Mutating a nanobody against a SnoaL-like protein

The target is a SnoaL-like domain-containing protein from Elstera, or possibly one domain of it: MTSVPPIDPFQRYLENLTAETVPHLAELVAGDVRFIDPFHDVSGIAATERVFAAIFVSLKNVRFTVIDKAWSGNAWYLRWRFEAERPQGGQILAFDGMSELYFDADNRVRLYRDHWDAATGFYEKLPVLGWVLRLLRRKIASAA

The binder is a nanobody, which starts as: EVQLVESGGGLVQAGGSLRLSCVASGITISKAYMAWYRQPPGNERDWVATIYKSRTLYADSVKGRFTVSRDNAKNTLYLQMNSLEPEDTATYYCWDVIRDIWGQGTLVTVSS

In silico complex, binder last:
């Protein structure tokens, strides 16, 4: 009795996500969901909600746009673009990423892994640290 | 130091009402991203409600029966629970989501 879990509710959640709608994640994930990204590896609805809530209180005009999606036979993969602005100075943060989603028997996400490049998407946008990372990355690339 | 202290739990019969309080110190509750969670016996914590700025959201299981409010003068968050059902039996926690600070919880038991 294995069918492809419906992805449209999750895609709509991401694409309409605001600070106020973050808690609706609780209706889409398992109670023991594990969420993993470049900065986090947390378990449970509350811990996962906190990760998402922090994005929206820290940044302005946050938007996810789903570019493509694929079912592998055991996981959904959503490729998306993330865009946001810093509250002060208006620096634009924009990068692509991919969500790897495993569903339980009740069609709730049990494993939620986000893949994206933290160096280019985040660290290099910081004032001082960004200068250091860009220099280091250039040196590593040229050494080859 | 941020502290959250819940109170108002107790035993109530099905169909009854309770009001839970969460008194905050070390933060300004009107500016905080606050949530109510509950933990039924032997189960994981479940989301109940969230308040941030002027907006409140409720889990489907409590929508229409529970109401979140604030008293900014008392720096207190409330959860008004009406039409209680035995399935609402749980320890209720308030949570400063961003700071990751939980209260100690208050037990609500709903008997049929």
């Amino acid at each position: 009795m294995t069918s492809v879990p419906p992805i449209d509710p999750f895609q709509r959640y991401l694409e309409n996500l605001t600070a106020e709608t973050v808690p609706h994640l609780a209706e889409l994930v398992a109670g023991d969901v594990r969420f993993i990204d470049p900065f986090h590896d947390v378990s449970g609805i509350a811990a996962t909600e906190r990760v998402f809530a922090a994005i929206f209180v820290s940044l302005k005009n946050v938007r996810f746009t789903v570019i493509d999606k694929a079912w592998s036979g055991n996981a959904w993969y959503l490729r998306w673009r993330f865009e946001a602005e810093r509250p002060q100075g208006g620096q634009i943060l924009a990068f692509d990423g991919m969500s790897e989603l495993y569903f339980d028997a009740d069609n709730r996400v049990r494993l939620y892994r986000d893949h994206w490049d933290a160096a280019t998407g985040f660290y290099e946008k910081l004032p001082v640290l960004g200068w250091v990372l860009r220099l280091l990355r250039r040196k590593i690339a040229s050494a080859a | 130091e941020v502290q959250l202290v819940e109170s108002g739990g107790g035993l109530v019969q099905a169909g009854g009402s309770l009001r839970l309080s969460c008194v905050a110190s070390g933060i300004t509750i009107s500016k905080a991203y606050m949530a109510w969670y509950r933990q039924p016996p032997g189960n994981e914590r479940d989301w109940v409600a969230t308040i941030y700025k002027s907006r409140t959201l409720y889990a489907d299981s409590v929508k229409g029966r529970f109401t979140v409010s604030r008293d900014n003068a008392k720096n207190t968050l409330y959860l008004q629970m009406n039409s209680l059902e035995p399935e609402d039996t749980a320890t209720y926690y308030c949570w400063d989501v961003i700071r990751d600070i939980w209260g100690q919880g208050t037990l609500v038991t709903v008997s049929s």

The site is mostly helical. One stretch of the target, Ala19 to Glu27, mixes small nonpolar side chains with glutamates and lies beside a loop holding Gly31 and Asp32. Another, Ile45 to Val57, sets Glu49 and Arg50 among hydrophobic residues. The nanobody meets them with its three CDR loops and its framework.

Numbering runs sequentially along each chain, without an antibody scheme. Every structure here, and every gain or loss in binding, is a computational estimate rather than a measurement. Each mutant is built on the working design, the best so far, and compared with it.

The first mutation is p.Arg55Phe in CDR2, where arginine lies against the target's Glu20. Owing to this change, the complex is predicted to weaken greatly, and the mutation is dropped. The mutant has no reliable placement on the target. Phenyl offers a carboxylate neither a positive charge nor a hydrogen bond donor, which may be the problem.

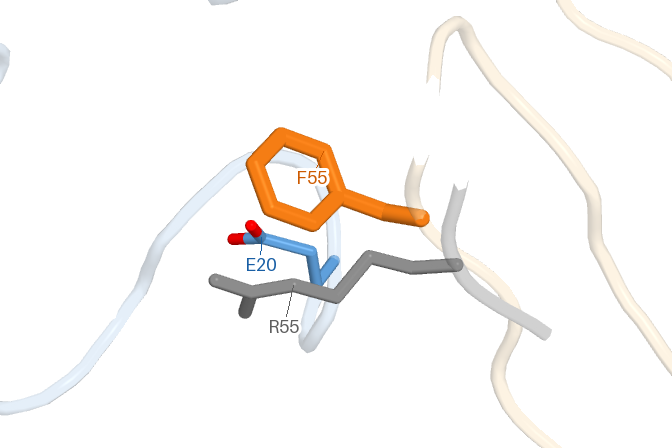
Close-up of p.Arg55Phe by the target's Glu20, with the old side chain gray, the new one orange and target residues blue. In every panel, a dashed line is a polar contact in that particular model; the text follows the consensus of the predictions, so the two can differ.

Next, p.Leu57His comes with p.Asp100Ser. Leu57 in CDR2 rests on the target's Glu20, Pro23 and His24, while Asp100 in CDR3 meets its Arg50. Predicted binding trails far behind the working design, so neither is kept. The binding geometry is uncertain, and either the polar ring at 57 or the lost charge near Arg50 could be responsible.

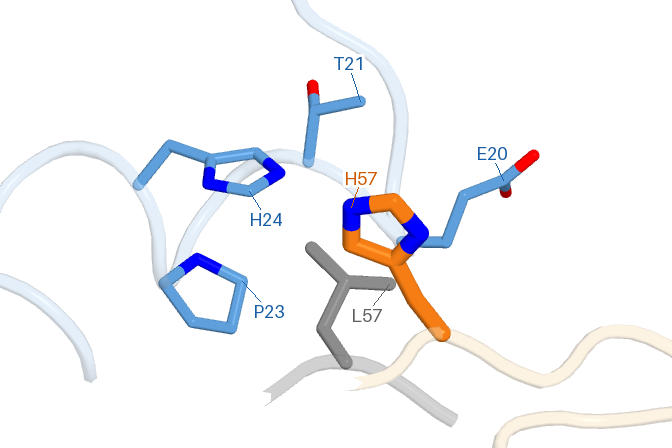
p.Leu57His beside the target's Glu20, Pro23 and His24.

With p.Ile98Tyr, attention moves to a CDR3 isoleucine that touches the target's Ala53, Ala54 and Val57 and makes a backbone hydrogen bond to its Arg50. Affinity is estimated to be much lower, and Ile98 stays. No convincing complex emerges. A long aromatic side chain may fit poorly where compact isoleucine sits close against the helix.

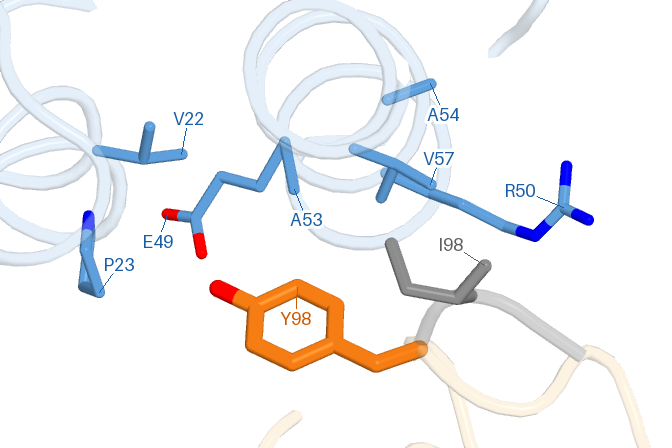
p.Ile98Tyr near the target's Arg50, Ala53, Ala54 and Val57.

The pair p.Arg55Asn and p.Leu57Phe alters both the arginine on the target's Glu20 and the leucine spanning Glu20, Pro23 and His24. The binder is expected to show a large loss in affinity, and the pair is set aside. Its position is unresolved, leaving lost charge and added bulk both under suspicion.

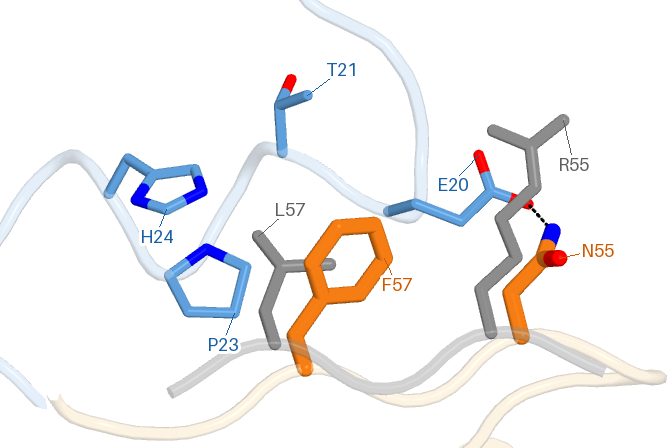
p.Arg55Asn and p.Leu57Phe with the target's Glu20, Pro23 and His24.

Now p.Arg55Asn appears alone, again replacing the arginine next to the target's Glu20. Modelled binding deteriorates, and Arg55 remains. Asparagine still touches Glu20 and hydrogen bonds to it, but a short neutral amide apparently cannot match arginine's reach and charge. The milder loss suggests that Phe57 added to the previous mutant's trouble.

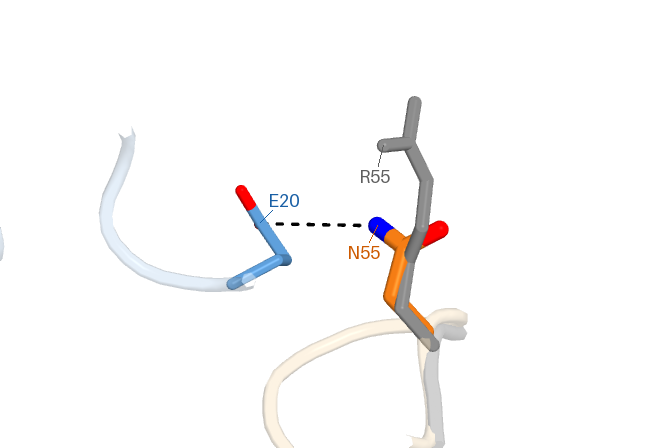
p.Arg55Asn next to the target's Glu20.

In CDR1, p.Tyr33Asn replaces a tyrosine that hydrogen bonds to the backbone of the target's Ala19 and leans on its Ala53 and Val57. Relative to the working design, this makes the predicted interaction much weaker, so tyrosine is retained. The mutant cannot be placed with confidence. Asparagine is probably too short to bridge the two helical stretches.

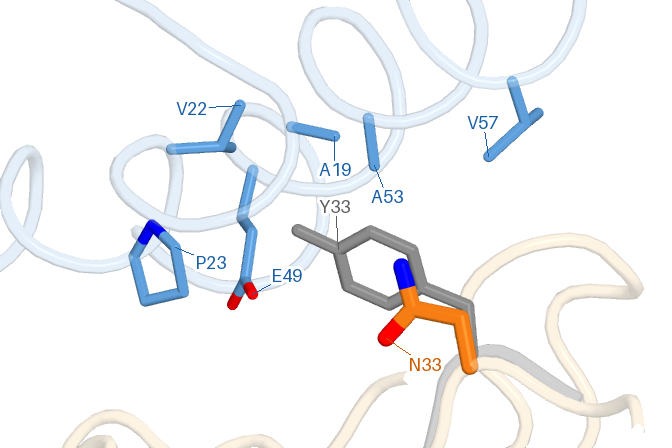
p.Tyr33Asn, overlaid on the earlier pose, near the target's Ala19, Ala53 and Val57.

The mutation p.Leu57Ala trims the leucine lying on the target's Glu20, Pro23 and His24. The modelled complex strengthens, and this becomes the working design. Alanine keeps only the Glu20 contact, and the binder's Trp102 leaves the target's Ala46, but Arg55 now forms a salt bridge with Glu20. Less bulk may let CDR2 settle into a position that suits this charge pair.

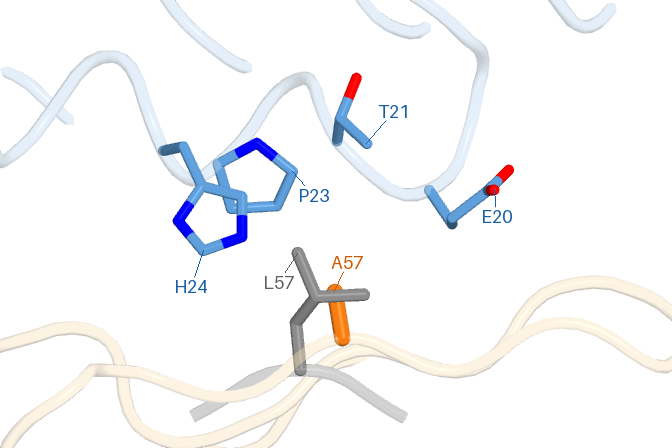
p.Leu57Ala beside the target's Glu20, Pro23 and His24.

Then p.Tyr33Arg is combined with p.Thr56Glu. Tyr33 now touches the target's Ala19 as well as Ala53 and Val57, keeping its hydrogen bond, while Thr56 in CDR2 only grazes Glu20. Computed binding falls far short of the working design, and both are discarded. With no dependable structure, the lost ring and a new negative charge near Glu20 are both plausible causes.

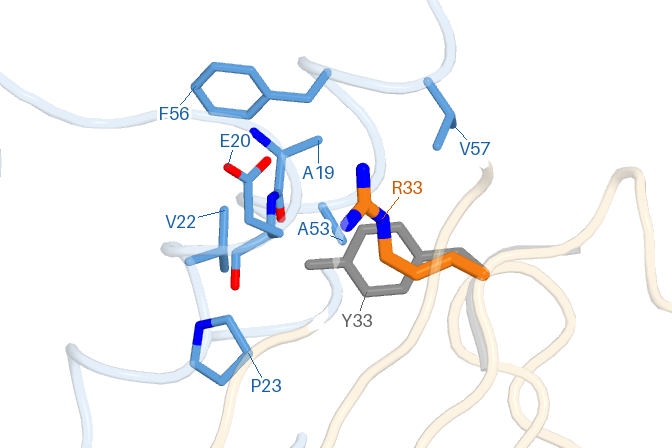
p.Tyr33Arg, overlaid on the earlier pose, near the target's Ala19, Ala53 and Val57.

Another mutant joins p.Tyr52Ile with p.Ile98Thr. Tyr52 in CDR2 covers the target's Ala19 and Val57, and Ile98 lies along Ala53, Ala54 and Val57. Estimated affinity is far lower, so the working design stands. The docking is uncertain. Both mutations remove hydrophobic surface around the target's Val57, though their effects cannot be separated.

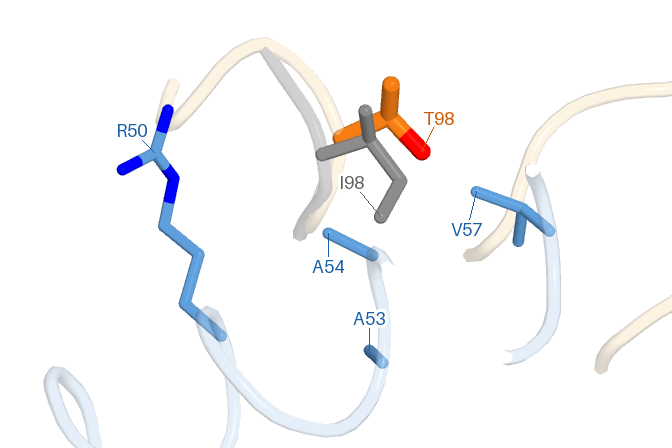
p.Ile98Thr, overlaid on the earlier pose, by the target's Arg50, Ala53, Ala54 and Val57.

The pair p.Thr50Phe and p.Ile98Trp enlarges the CDR2 threonine touching the target's Pro23 and the isoleucine over its Ala53, Ala54 and Val57. After these mutations, the binder is predicted to lose a great deal of affinity, and neither carries forward. No trustworthy arrangement is found. Crowding at either position is plausible, and at 98 it would agree with the tyrosine result.

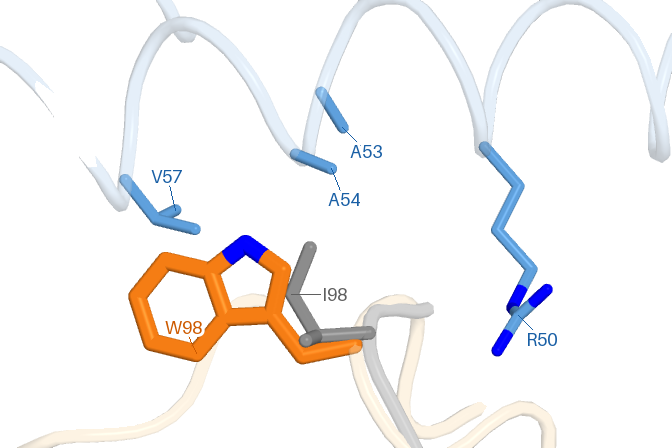
p.Ile98Trp, overlaid on the earlier pose, by the target's Arg50, Ala53, Ala54 and Val57.

Back in CDR2, p.Thr56Ile accompanies p.Ala57Phe. The threonine brushes the target's Glu20, and the alanine rests against it. Predicted binding deteriorates, so both old residues stay. Ile56 has no lasting contact, and Phe57 touches only Glu20. The ring seems to add bulk without finding new partners, although Ile56 may share the blame.

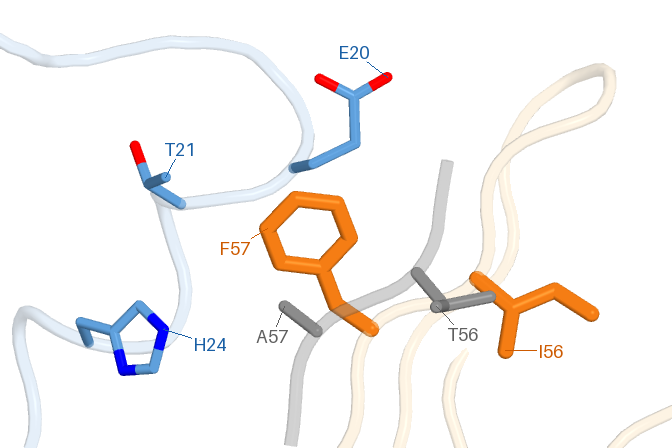
p.Thr56Ile and p.Ala57Phe near the target's Glu20, Thr21 and His24.

Next come p.Tyr52Phe, at the ring on the target's Ala19 and Val57, and p.Thr56Trp, at the threonine skimming Glu20. Together they make the computed interaction weaker than in the working design, and they are dropped. Phe52 keeps the same partners and Trp56 remains marginal, so the contacts do not explain the loss.

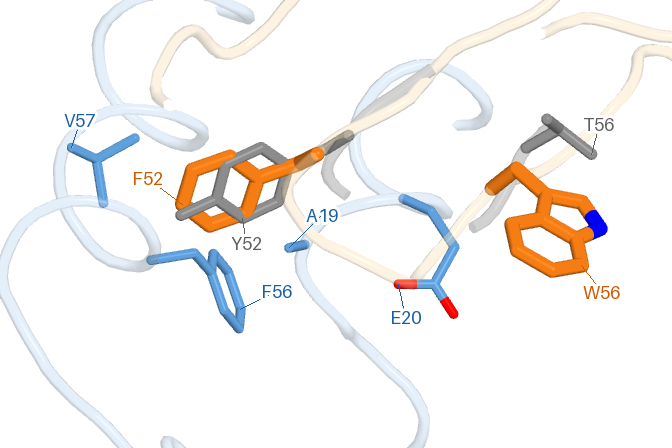
p.Tyr52Phe and p.Thr56Trp with the target's Ala19, Glu20 and Val57.

The mutations p.Tyr33Lys and p.Ala57Pro replace the tyrosine linking the target's Ala19 to Ala53 and Val57, and the alanine beside Glu20. The complex is expected to weaken sharply, and the pair is abandoned. Its geometry is unsettled. Lysine lacks tyrosine's flat face and proline constrains the backbone, so either could disturb the fit.

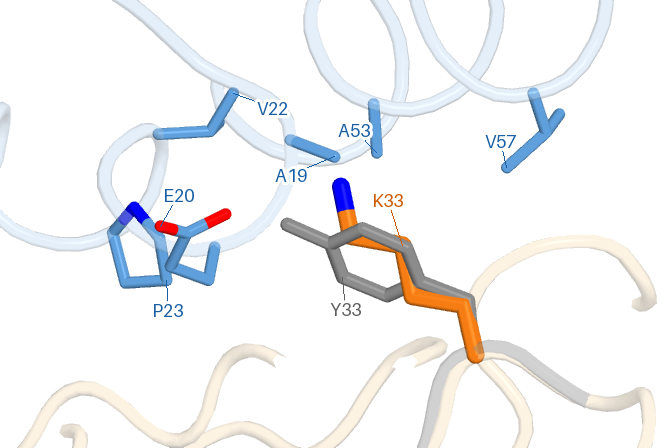
p.Tyr33Lys, overlaid on the earlier pose, near the target's Ala19, Ala53 and Val57.

At the edge of the interface, p.Ser54Glu is paired with p.Tyr58Asn, both in CDR2. Ser54 has no persistent target contact, and Tyr58 just brushes the target's His24. Predicted binding surpasses that of the working design, and both mutations are adopted. Glu54 still has no regular partner and Asn58 only skims His24. The contacts leave the gain unexplained, and neither mutation can be credited alone.

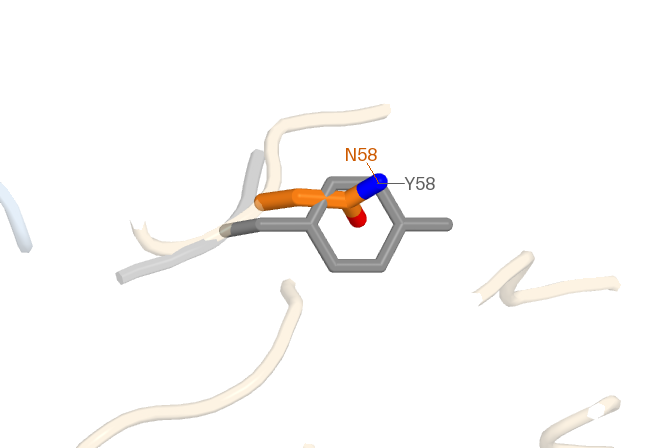
Close-up of p.Tyr58Asn, with no target residue near enough to be drawn.

The next mutant combines p.Arg55Asn with p.Asp100Trp. In the working design, Arg55 makes a salt bridge to the target's Glu20, and Asp100 makes one to its Arg50. Affinity is estimated to be much lower, and both charged residues are retained. No credible binding mode appears, plausibly because both charge pairs vanish at once.

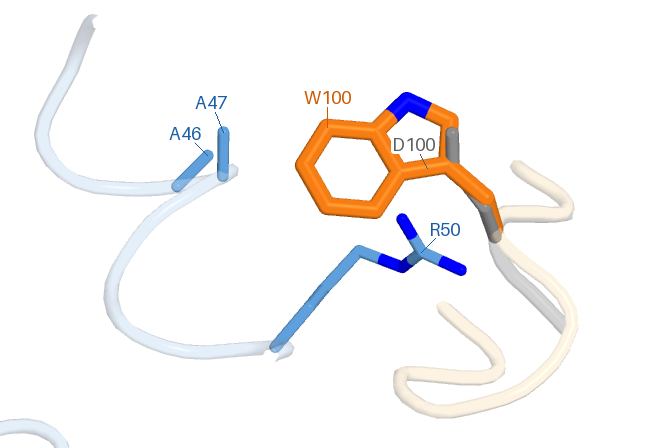
p.Asp100Trp, overlaid on the earlier pose, by the target's Ala46, Ala47 and Arg50.

Here p.Tyr33Arg is made alone, removing the ring that contacts the target's Ala19, Ala53 and Val57. The binder is expected to suffer a large loss in affinity, so the working design is unchanged. The mutant has no well-defined position. In this setting, flexible, charged arginine seems a poor substitute for a ring on a nonpolar patch.

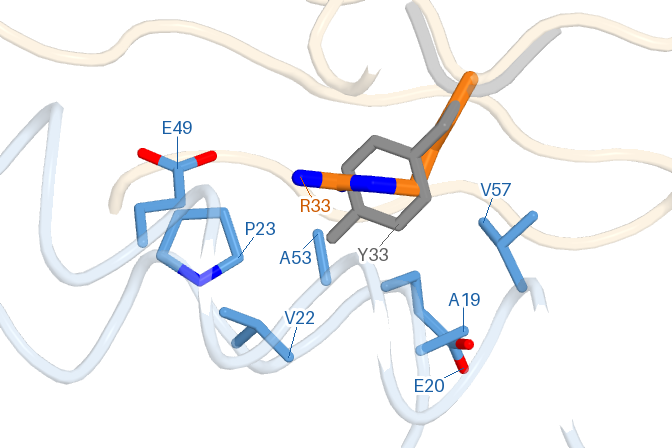
p.Tyr33Arg, overlaid on the earlier pose, among the target's Ala19, Val22, Ala53 and Val57.

In CDR3, p.Arg99Met changes an arginine that makes only glancing contact with the target's Arg50. Modelled binding deteriorates, and Arg99 stays. Methionine is just as peripheral. Removing a like charge might sound helpful, and the contacts give no reason for the decline.

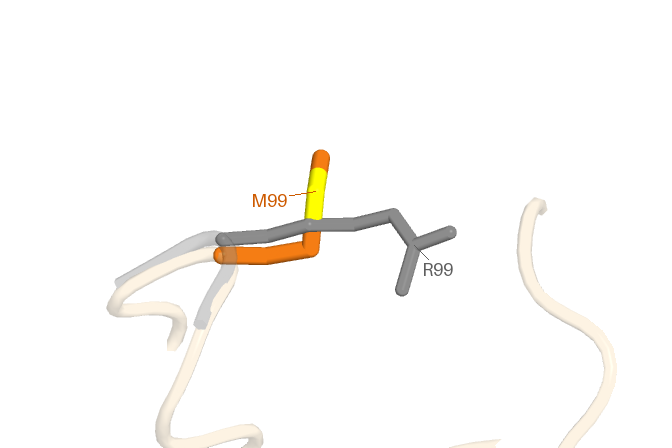
Close-up of p.Arg99Met, with no target residue within drawing range.

Now p.Tyr33Arg is paired with p.Arg55Trp. Tyr33 hydrogen bonds to the target's Ala19 and touches Ala19, Ala53 and Val57, while Arg55 holds the salt bridge to Glu20. Relative to the working design, the predicted interaction is stronger, and both are kept. Arg33 preserves the hydrogen bond to the Ala19 backbone and the Ala53 contact, and Trp55 lies across Ala19 and Glu20.

The rest of the interface shifts too. The binder's Tyr52 and Ala57 lose their contacts, while its framework Tyr37 gains contact with the target's Ile45 and Ala46, and its Glu44 reaches Gly31. Since Arg33 alone fares badly on the same background, Trp55 appears to make it workable, perhaps by supplying aromatic cover for Ala19 from another direction. Trp55 is never tested alone, so Arg33's own contribution is unknown.

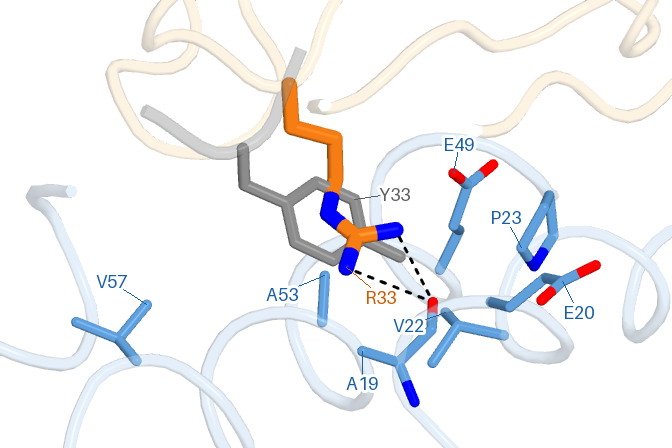
p.Tyr33Arg among the target's Ala19, Glu20, Ala53 and Val57.

That mutant is the best overall, with a confidently modelled interface and predicted binding far better than at the start. It carries p.Tyr33Arg, p.Ser54Glu, p.Arg55Trp, p.Leu57Ala and p.Tyr58Asn: EVQLVESGGGLVQAGGSLRLSCVASGITISKARMAWYRQPPGNERDWVATIYKEWTANADSVKGRFTVSRDNAKNTLYLQMNSLEPEDTATYYCWDVIRDIWGQGTLVTVSS

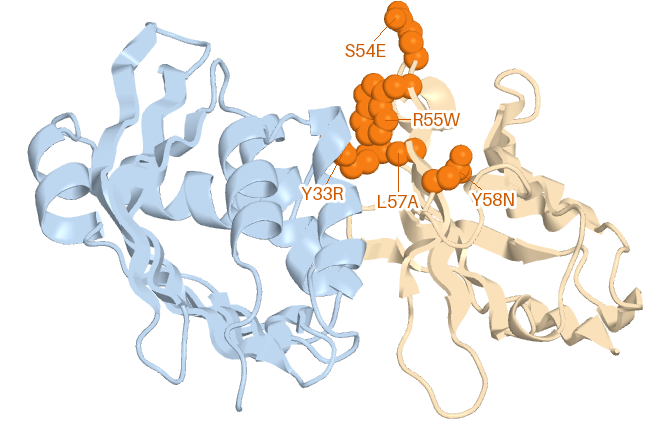
The whole final complex, with the target pale blue, the binder pale orange and side chains that differ from the start as orange spheres.

For this target, the predictions favor a long hydrogen bond donor at binder position 33 reaching the Ala19 backbone, with aromatic cover nearby. Tyr33 with Arg55 provides this, and Arg33 with Trp55 does better, so the two positions are best chosen together. They also favor a small alanine at 57, Glu54 and Asn58 as a pair, and compact, hydrophobic Ile98 against the target's Ala53 and Val57.

The target's Arg50 is held by backbone hydrogen bonds from the binder's Val97 and Ile98, with Trp95 and Asp100 alongside. Framework aromatics complete the modelled interface, though none is varied: Trp47 on the target's Pro23, His24 and Ala26, Trp102 on its Ala46, and Tyr37 on Ile45 and Ala46 with a hydrogen bond to Glu49.

The predictions argue against asparagine at binder position 33, arginine there without Trp55, phenylalanine or asparagine at 55, large rings at 98 and methionine at 99. Bulk at 57 and replacement of Asp100 also look unfavorable, although the evidence there comes largely or wholly from paired mutations.